Substitutions in a nanobody against a Coriobacteriia DUF4160 protein

The starting design was a 117-residue nanobody with no reliable predicted position on its target, a DUF4160 domain-containing protein from Coriobacteriia. All structures were computed, and every effect came from comparing modelled interfaces, with nothing measured. Numbering runs sequentially along each chain, without an antibody scheme.

Target sequence: MPQVFAFGRYLLYFLTGEDAEPIHIHVTVKRPEKNATKFWLLSDGGCRLAHNASDIPPKDLDKLAKAITLNHQRICNAWSETFGPENLHFID

Starting nanobody: DVQLVESGGGVVQPGGSLRLSCVASGYTGSFGSMGWYRQAPGKEREKVAHILIDGRAYYADSAKGRFTISRDESKNTVYLQMNSLRPEDTAAYYCRARALMGADEYWGQGTLVTVSS

Co-folded model of the target and the binder:
Amino acid sequence: MPQVFAFGRYLLYFLTGEDAEPIHIHVTVKRPEKNATKFWLLSDGGCRLAHNASDIPPKDLDKLAKAITLNHQRICNAWSETFGPENLHFID
Amino acid sequence: DVQLVESGGGVVQPGGSLRLSCVASGYTGSFGSMGWYRQAPGKEREKVAHILIDGRAYYADSAKGRFTISRDESKNTVYLQMNSLRPEDTAAYYCRARALMGADEYWGQGTLVTVSS
């Protein structure tokens, strides 16, 4: 499971086998797991919360959304390196 | 109920300036994106600029160097400073806001900008 970066106590990562999905990033407070909080990356340079399965507090969701937005290009580059550039597409 | 209300449109001479404002009401929290679109008669609506929650702004090629988007997070307000206006900037300008969480988006009813000698 490629780790993309850490933000405080949060780990942001990709799951192997999700290469056909629109670009997204998982967030967890512990080790990577299959059903963790998920953010879609958007074509406008932002992000959108898909679900909050890790039950992250609302204040931290805002901070994570800002961090993901700030790192949007870095995350896109990491996705392309992990899954191939032909698998980089946005849900929107 | 979420409402977006634009203001600041009007008639201006070529080379002039206008500042558009859009105030959102009835929304709790921050928008993930706020922005401006325009539609001239007989043309498709097009993005002019948008600004993200972190303050990073993006512009259409037609707006770069002439227009500046900014947002006031404390008031859920977005602005578009339009300088060096040209007749081809004549259009209805619409404010758009996208929710940070979920897929909801909201639109204003528009403000008319006419650039004419």
């Amino acid at each position: 499971m490629p780790q993309v970066f850490a933000f405080g106590r949060y780990l942001l990562y990709f799951l192997t086998g999700e290469d056909a999905e629109p670009i997204h990033i998982h967030v967890t407070v512990k080790r990577p797991e299959k059903n963790a909080t998920k953010f879609w990356l958007l074509s406008d340079g932002g992000c959108r919360l898909a679900h909050n399965a890790s039950d992250i507090p609302p204040k931290d969701l805002d901070k994570l959304a800002k961090a993901i937005t700030l790192n949007h290009q870095r995350i896109c580059n990491a996705w392309s390196e992990t899954f191939g550039p032909e698998n980089l597409h946005f849900i929107d | 109920d979420v409402q977006l209300v634009e203001s600041g449109g009007g008639v201006v001479q070529p080379g002039g300036s206008l500042r558009l404002s859009c105030v959102a009401s009835g929304y709790t929290g921050s928008f993930g994106s706020m922005g401006w679109y325009r539609q001239a008669p007989g043309k498709e609506r097009e993005k002019v600029a948008h600004i993200l929650i972190d303050g990073r702004a993006y512009y259409a090629d037609s707006a770069k160097g002439r227009f500046t988007i900014s947002r006031d997070e404390s008031k859920n307000t977005v602005y578009l400073q339009m300088n060096s206006l040209r007749p081809e900037d004549t259009a209805a300008y619409y404010c758009r806001a996208r929710a940070l969480m979920g897929a909801d988006e909201y639109w204003g009813q528009g403000t008319l900008v006419t650039v004419s000698s």

Each step was made on the best design so far, called the baseline.

The first step, G102N in CDR3, was flagged as a predicted affinity loss. Asparagine restricts the backbone more than glycine does, but neither version docked convincingly, so no contact explained the result.

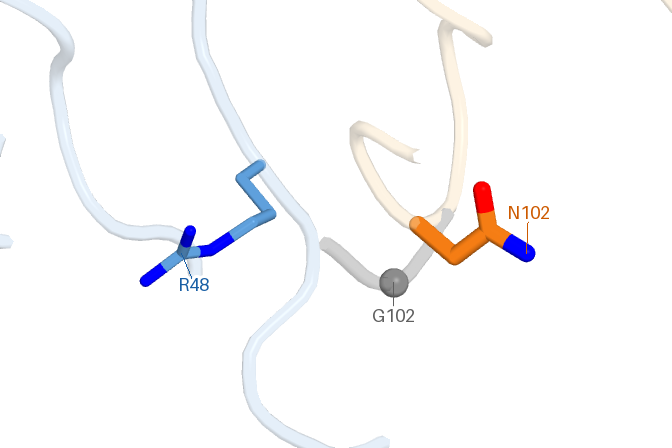
G102N near target Arg48, with the old side chain in gray, the new one in orange and target residues in blue. In every panel, a dashed line is a polar contact in that particular model; the text goes by what most predictions agree on, which may be fewer bonds.

Judged against the baseline, R98I in CDR3 had a looser predicted hold. It traded a long, positive side chain for a branched hydrocarbon, and the binding position remained uncertain.

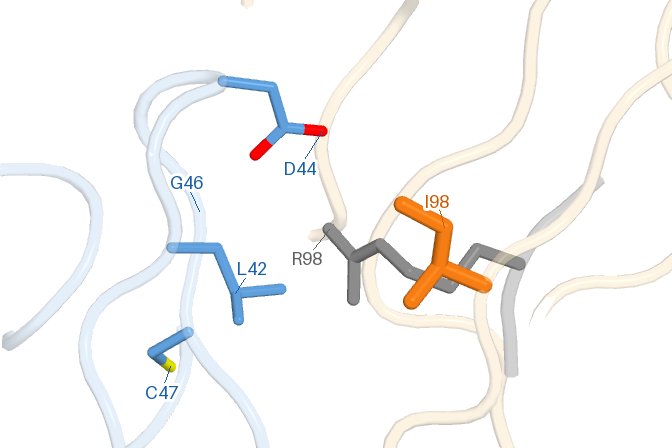
R98I with target Leu42, Asp44, Gly46 and Cys47.

With D54A in CDR2, predicted binding stayed level. Removing the carboxylate left the nanobody as unsettled as before, which said little about this residue's role. The substitution was not kept.

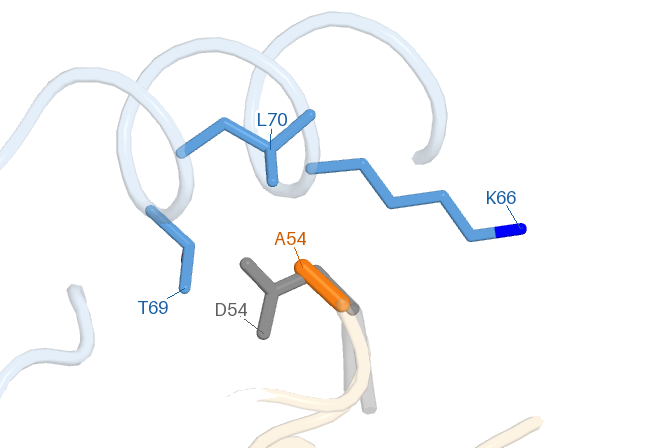
D54A with target Lys66, Thr69 and Leu70.

L100A in CDR3 came out as a predicted affinity loss. Alanine offers much less hydrophobic surface than leucine, though there was no dependable pose in which to trace the effect.

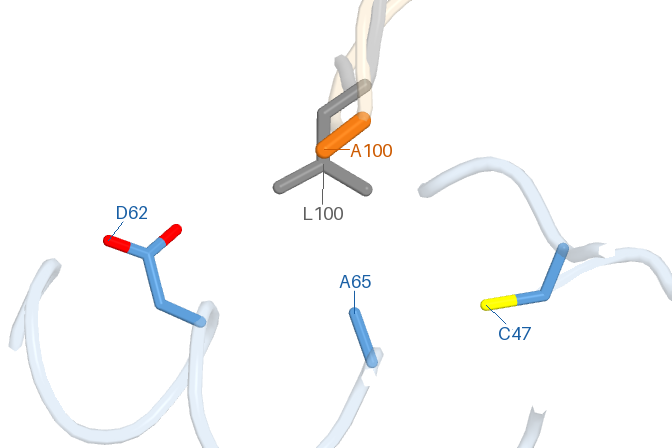
L100A with target Cys47, Asp62 and Ala65.

Pairing S33F in CDR1 with R98L in CDR3 loosened the modelled hold. Both replaced polar side chains with greasy ones. The complex stayed ill defined, and their effects could not be separated.

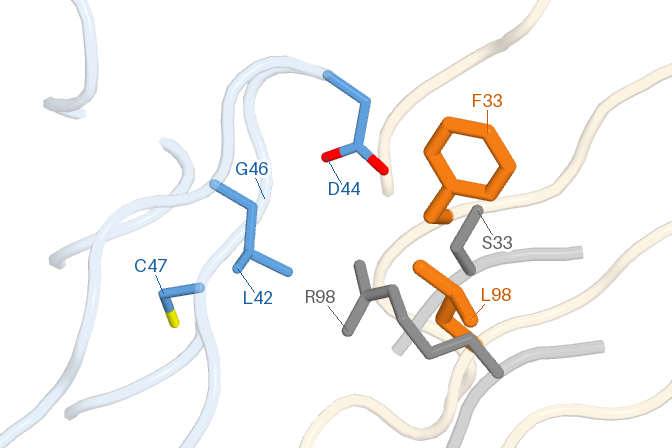
R98L and S33F with target Leu42, Asp44, Gly46 and Cys47.

Given L52Y in CDR2 and L100I in CDR3, predicted binding dropped. One leucine became a bulky aromatic and the other branched closer to the backbone, with no trustworthy contacts to implicate either.

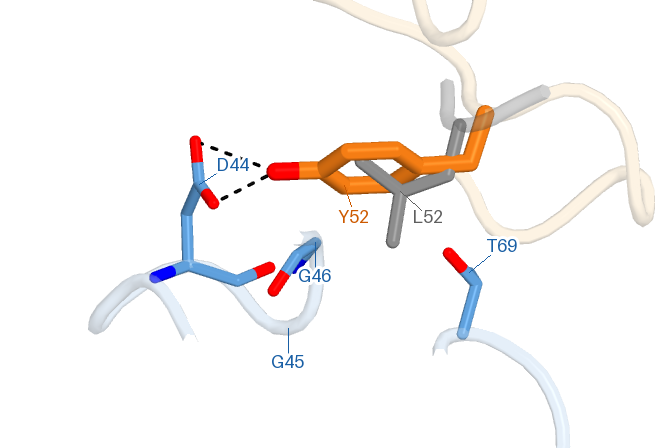
L52Y with target Asp44, Gly45, Gly46 and Thr69.

R98Y was flagged as a computed loss of affinity. Tyrosine can donate a hydrogen bond but lacks arginine's charge. Docking remained uncertain, but this was the third variant to remove that charge and fare worse.

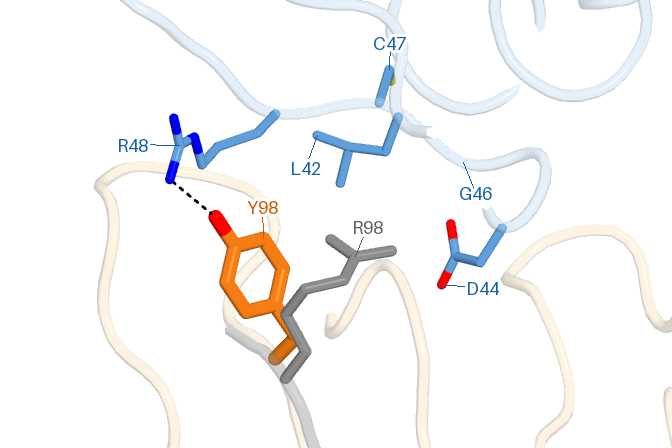
R98Y with target Leu42, Asp44, Gly46, Cys47 and Arg48.

The variant combining I53K in CDR2 with G102D in CDR3 had a looser predicted grip than the baseline. It put charges in place of a hydrophobic residue and a flexible one, and gave no credible interface to interpret.

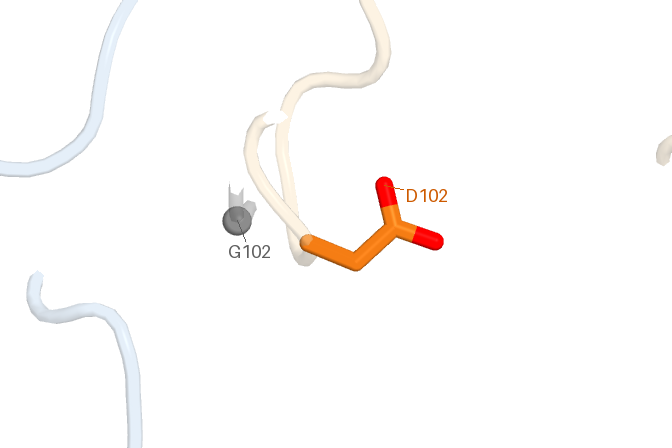
G102D, with the old binder laid onto the new pose and no target residue close enough to draw.

Modelled binding fell with L52I. This CDR2 substitution preserved size and hydrophobicity while moving the branch point. Shape may have mattered, but the placement was too doubtful to tell.

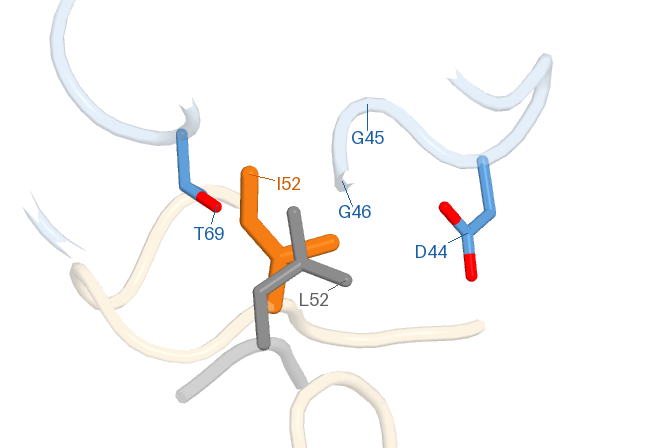
L52I with target Asp44, Gly45, Gly46 and Thr69.

L100I on its own registered as a predicted affinity loss, again without a settled pose. Neither alanine nor isoleucine had matched leucine here, and the baseline was still the starting sequence.

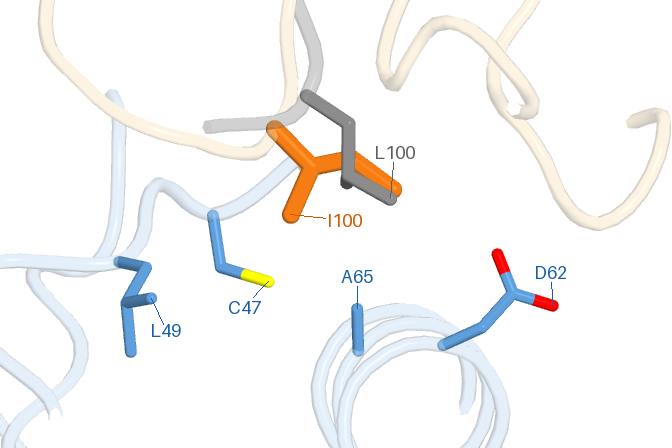
L100I with target Cys47, Leu49, Asp62 and Ala65.

Against that baseline, G32S in CDR1 had a far firmer predicted hold, and it was carried forward. The nanobody now took up a definite position, with its Ser32 brushing Leu42 and Cys47 in the target's strands. Such light contact hardly explained so large a gain. Serine allows fewer backbone conformations than glycine, so it may have steadied CDR1 in a shape that suited the site.

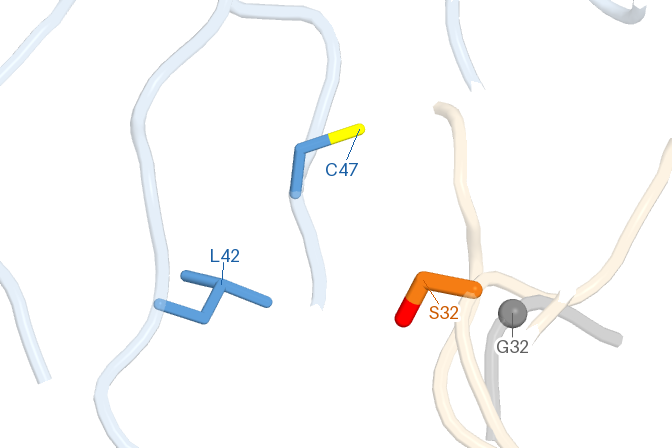
G32S with target Leu42 and Cys47.

With R98V, predicted binding dropped. The nanobody's Arg98 had formed salt bridges to target loop residues Asp44 and Asp92, despite lying near the positive target Arg48. Valine lost both bridges and only grazed target Leu42. The paired acids probably outweighed the nearby repulsion, a reading consistent with the earlier variants carrying isoleucine, leucine or tyrosine here.

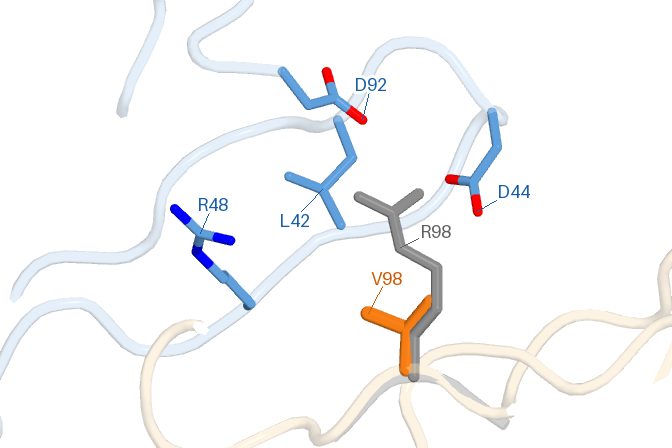
R98V with target Leu42, Asp44, Arg48 and Asp92.

R56I in CDR2 together with A99Y in CDR3 was flagged as a predicted affinity loss. The binder's Arg56 had rested against target Leu70 and hydrogen bonded to its backbone, whereas isoleucine, with no polar group, kept no lasting contact. Binder residue 99 only skimmed target Arg48 as either alanine or tyrosine. The lost hydrogen bond was a plausible cause, though neither substitution was tested alone.

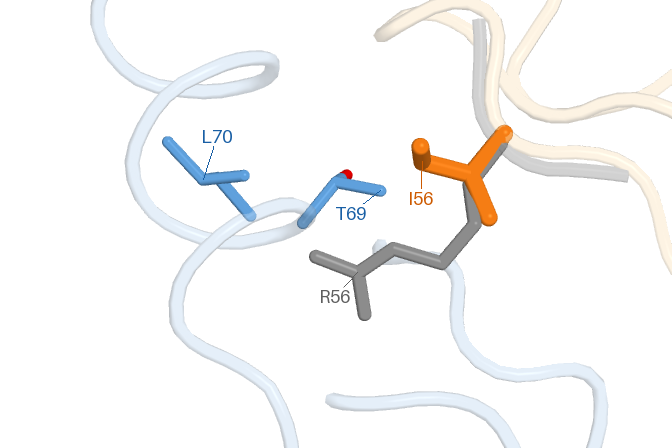
R56I with target Thr69 and Leu70.

The variant with S30D in CDR1 and L100I had a far looser modelled hold than the baseline, and no longer docked reliably. The binder's Ser30 had hydrogen bonded to target Asp62, so an aspartate there would probably have faced a like charge. Its Leu100 had packed against target Cys47 and Ala65 and made a backbone-to-backbone hydrogen bond with target Leu49, an arrangement that beta branching might have disturbed. L100I had already hurt in the starting sequence, but each substitution's share in this collapse was unknown.

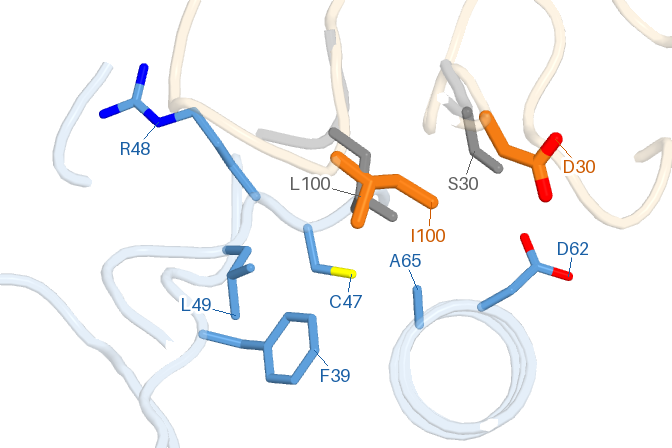
L100I and S30D with target Phe39, Cys47, Arg48, Leu49, Asp62 and Ala65.

Given M101Y in CDR3, predicted binding rose, and the tyrosine joined the baseline. Methionine had packed only against target Leu49. Tyrosine kept that contact, reached Leu61 in the target's helix and hydrogen bonded to the neighboring Asp62. A hydrophobic ring tipped with a hydroxyl seemed well suited to a patch where two leucines lay beside an acid.

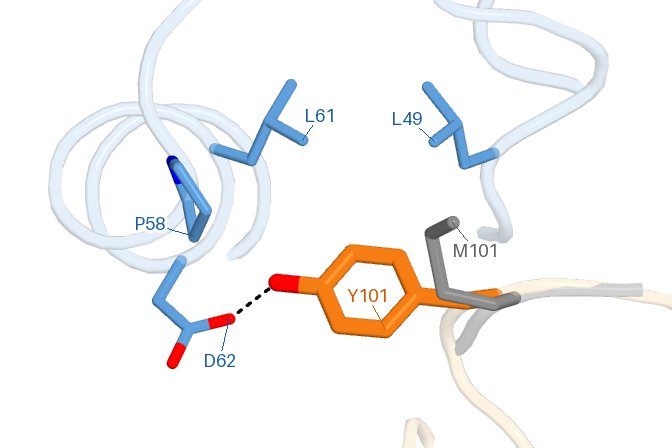
M101Y with target Leu49, Pro58, Leu61 and Asp62.

R56Q with A103P in CDR3 came out as a predicted affinity gain, and both were kept. At binder position 56, a hydrogen bond to the backbone of target Leu70 gave way to one with the backbone of target Thr69, and the binder's Asp54 began packing against target Lys66. Pro103, like the alanine before it, made only glancing contact with target Arg48. The shorter glutamine may have let CDR2 settle against the helix, or proline may have stiffened CDR3, but the credit could not be divided.

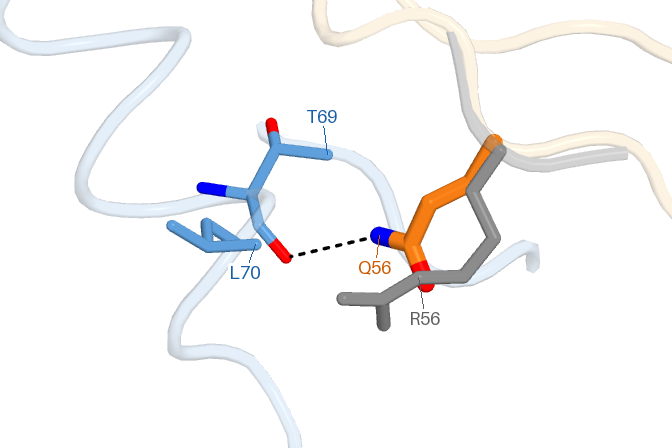
R56Q with target Thr69 and Leu70.

Judged against this baseline, Y58Q in CDR2 left the predicted hold neither firmer nor looser. Tyrosine had scarcely met target Asp44, while glutamine hydrogen bonded to its backbone. However, the binder's Leu52 lost its packing against target Gly46, so the two changes may have cancelled. Tyrosine stayed.

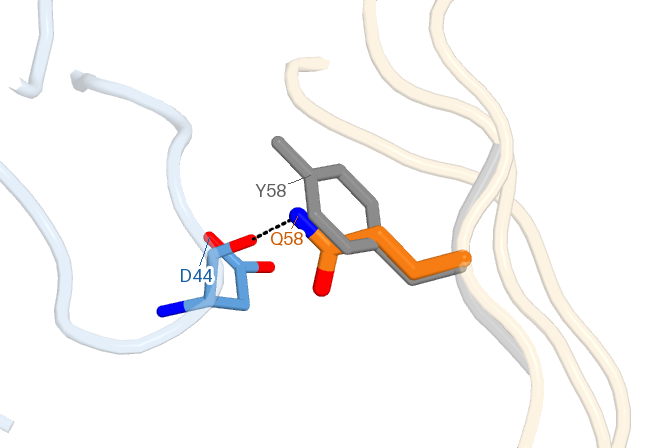
Y58Q with target Asp44.

With P103D, predicted binding dropped. Where proline had just brushed target Arg48, aspartate packed against it and formed a salt bridge, and the binder's Arg98 no longer sat close to that like charge. These apparently favorable contacts did not explain the loss. Giving up proline's rigidity, or stripping water from the charged groups, may have cost more than the bridge returned, and proline was retained.

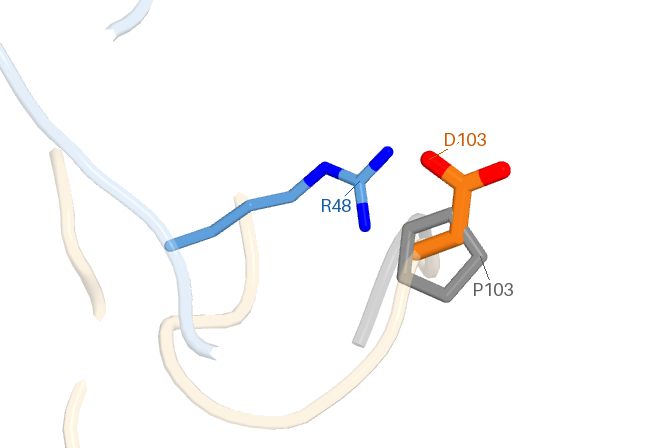
P103D with target Arg48.

The best design overall carried G32S, R56Q, M101Y and A103P. It had a confidently modelled interface and was predicted to bind far better than the start.

Final nanobody: DVQLVESGGGVVQPGGSLRLSCVASGYTGSFSSMGWYRQAPGKEREKVAHILIDGQAYYADSAKGRFTISRDESKNTVYLQMNSLRPEDTAAYYCRARALYGPDEYWGQGTLVTVSS

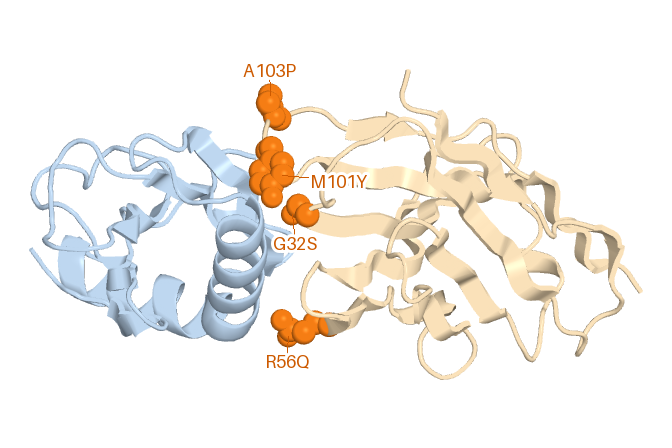
The final complex, with the target in pale blue, the binder in pale orange and side chains that differ from the start as orange spheres.

The predictions favored a binder spanning the target's strands and the adjacent helix, with CDR3 supplying both charge and packing. The acidic pair Asp44 and Asp92 called for a long, positive side chain, the binder's Arg98. Target Cys47 and Ala65 suited leucine at binder position 100, whose backbone paired with target Leu49. An aromatic with a hydroxyl at position 101 served target Leu49, Leu61 and Asp62 together.

In CDR1, the models favored small hydroxyl side chains. The binder's Ser30 hydrogen bonded to target Asp62, its Ser33 to target Asp44, and its Ser32, the largest predicted gain, to the backbone of target Cys47. In CDR2, His50 met target Asp44, while hydrophobic Leu52 and Ile53 between them covered target Gly45, Gly46, Ala65, Lys66 and Thr69. The binder's Asp54 packed on target Lys66 and Thr69 and hydrogen bonded to the backbone of target Leu70, and polar Gln56 bonded to the backbone of target Thr69.

The predictions argued against uncharged replacements for binder Arg98, shrinking or reshaping Leu100, isoleucine at 52, glycine at 32 and asparagine at 102. Evidence against an acid at 30 or a hydrophobic residue at 56 was weaker, since it came from paired substitutions. Extra polar contacts were not enough in themselves: glutamine at 58 brought no predicted benefit, and proline at 103 was favored over an aspartate that paired with target Arg48.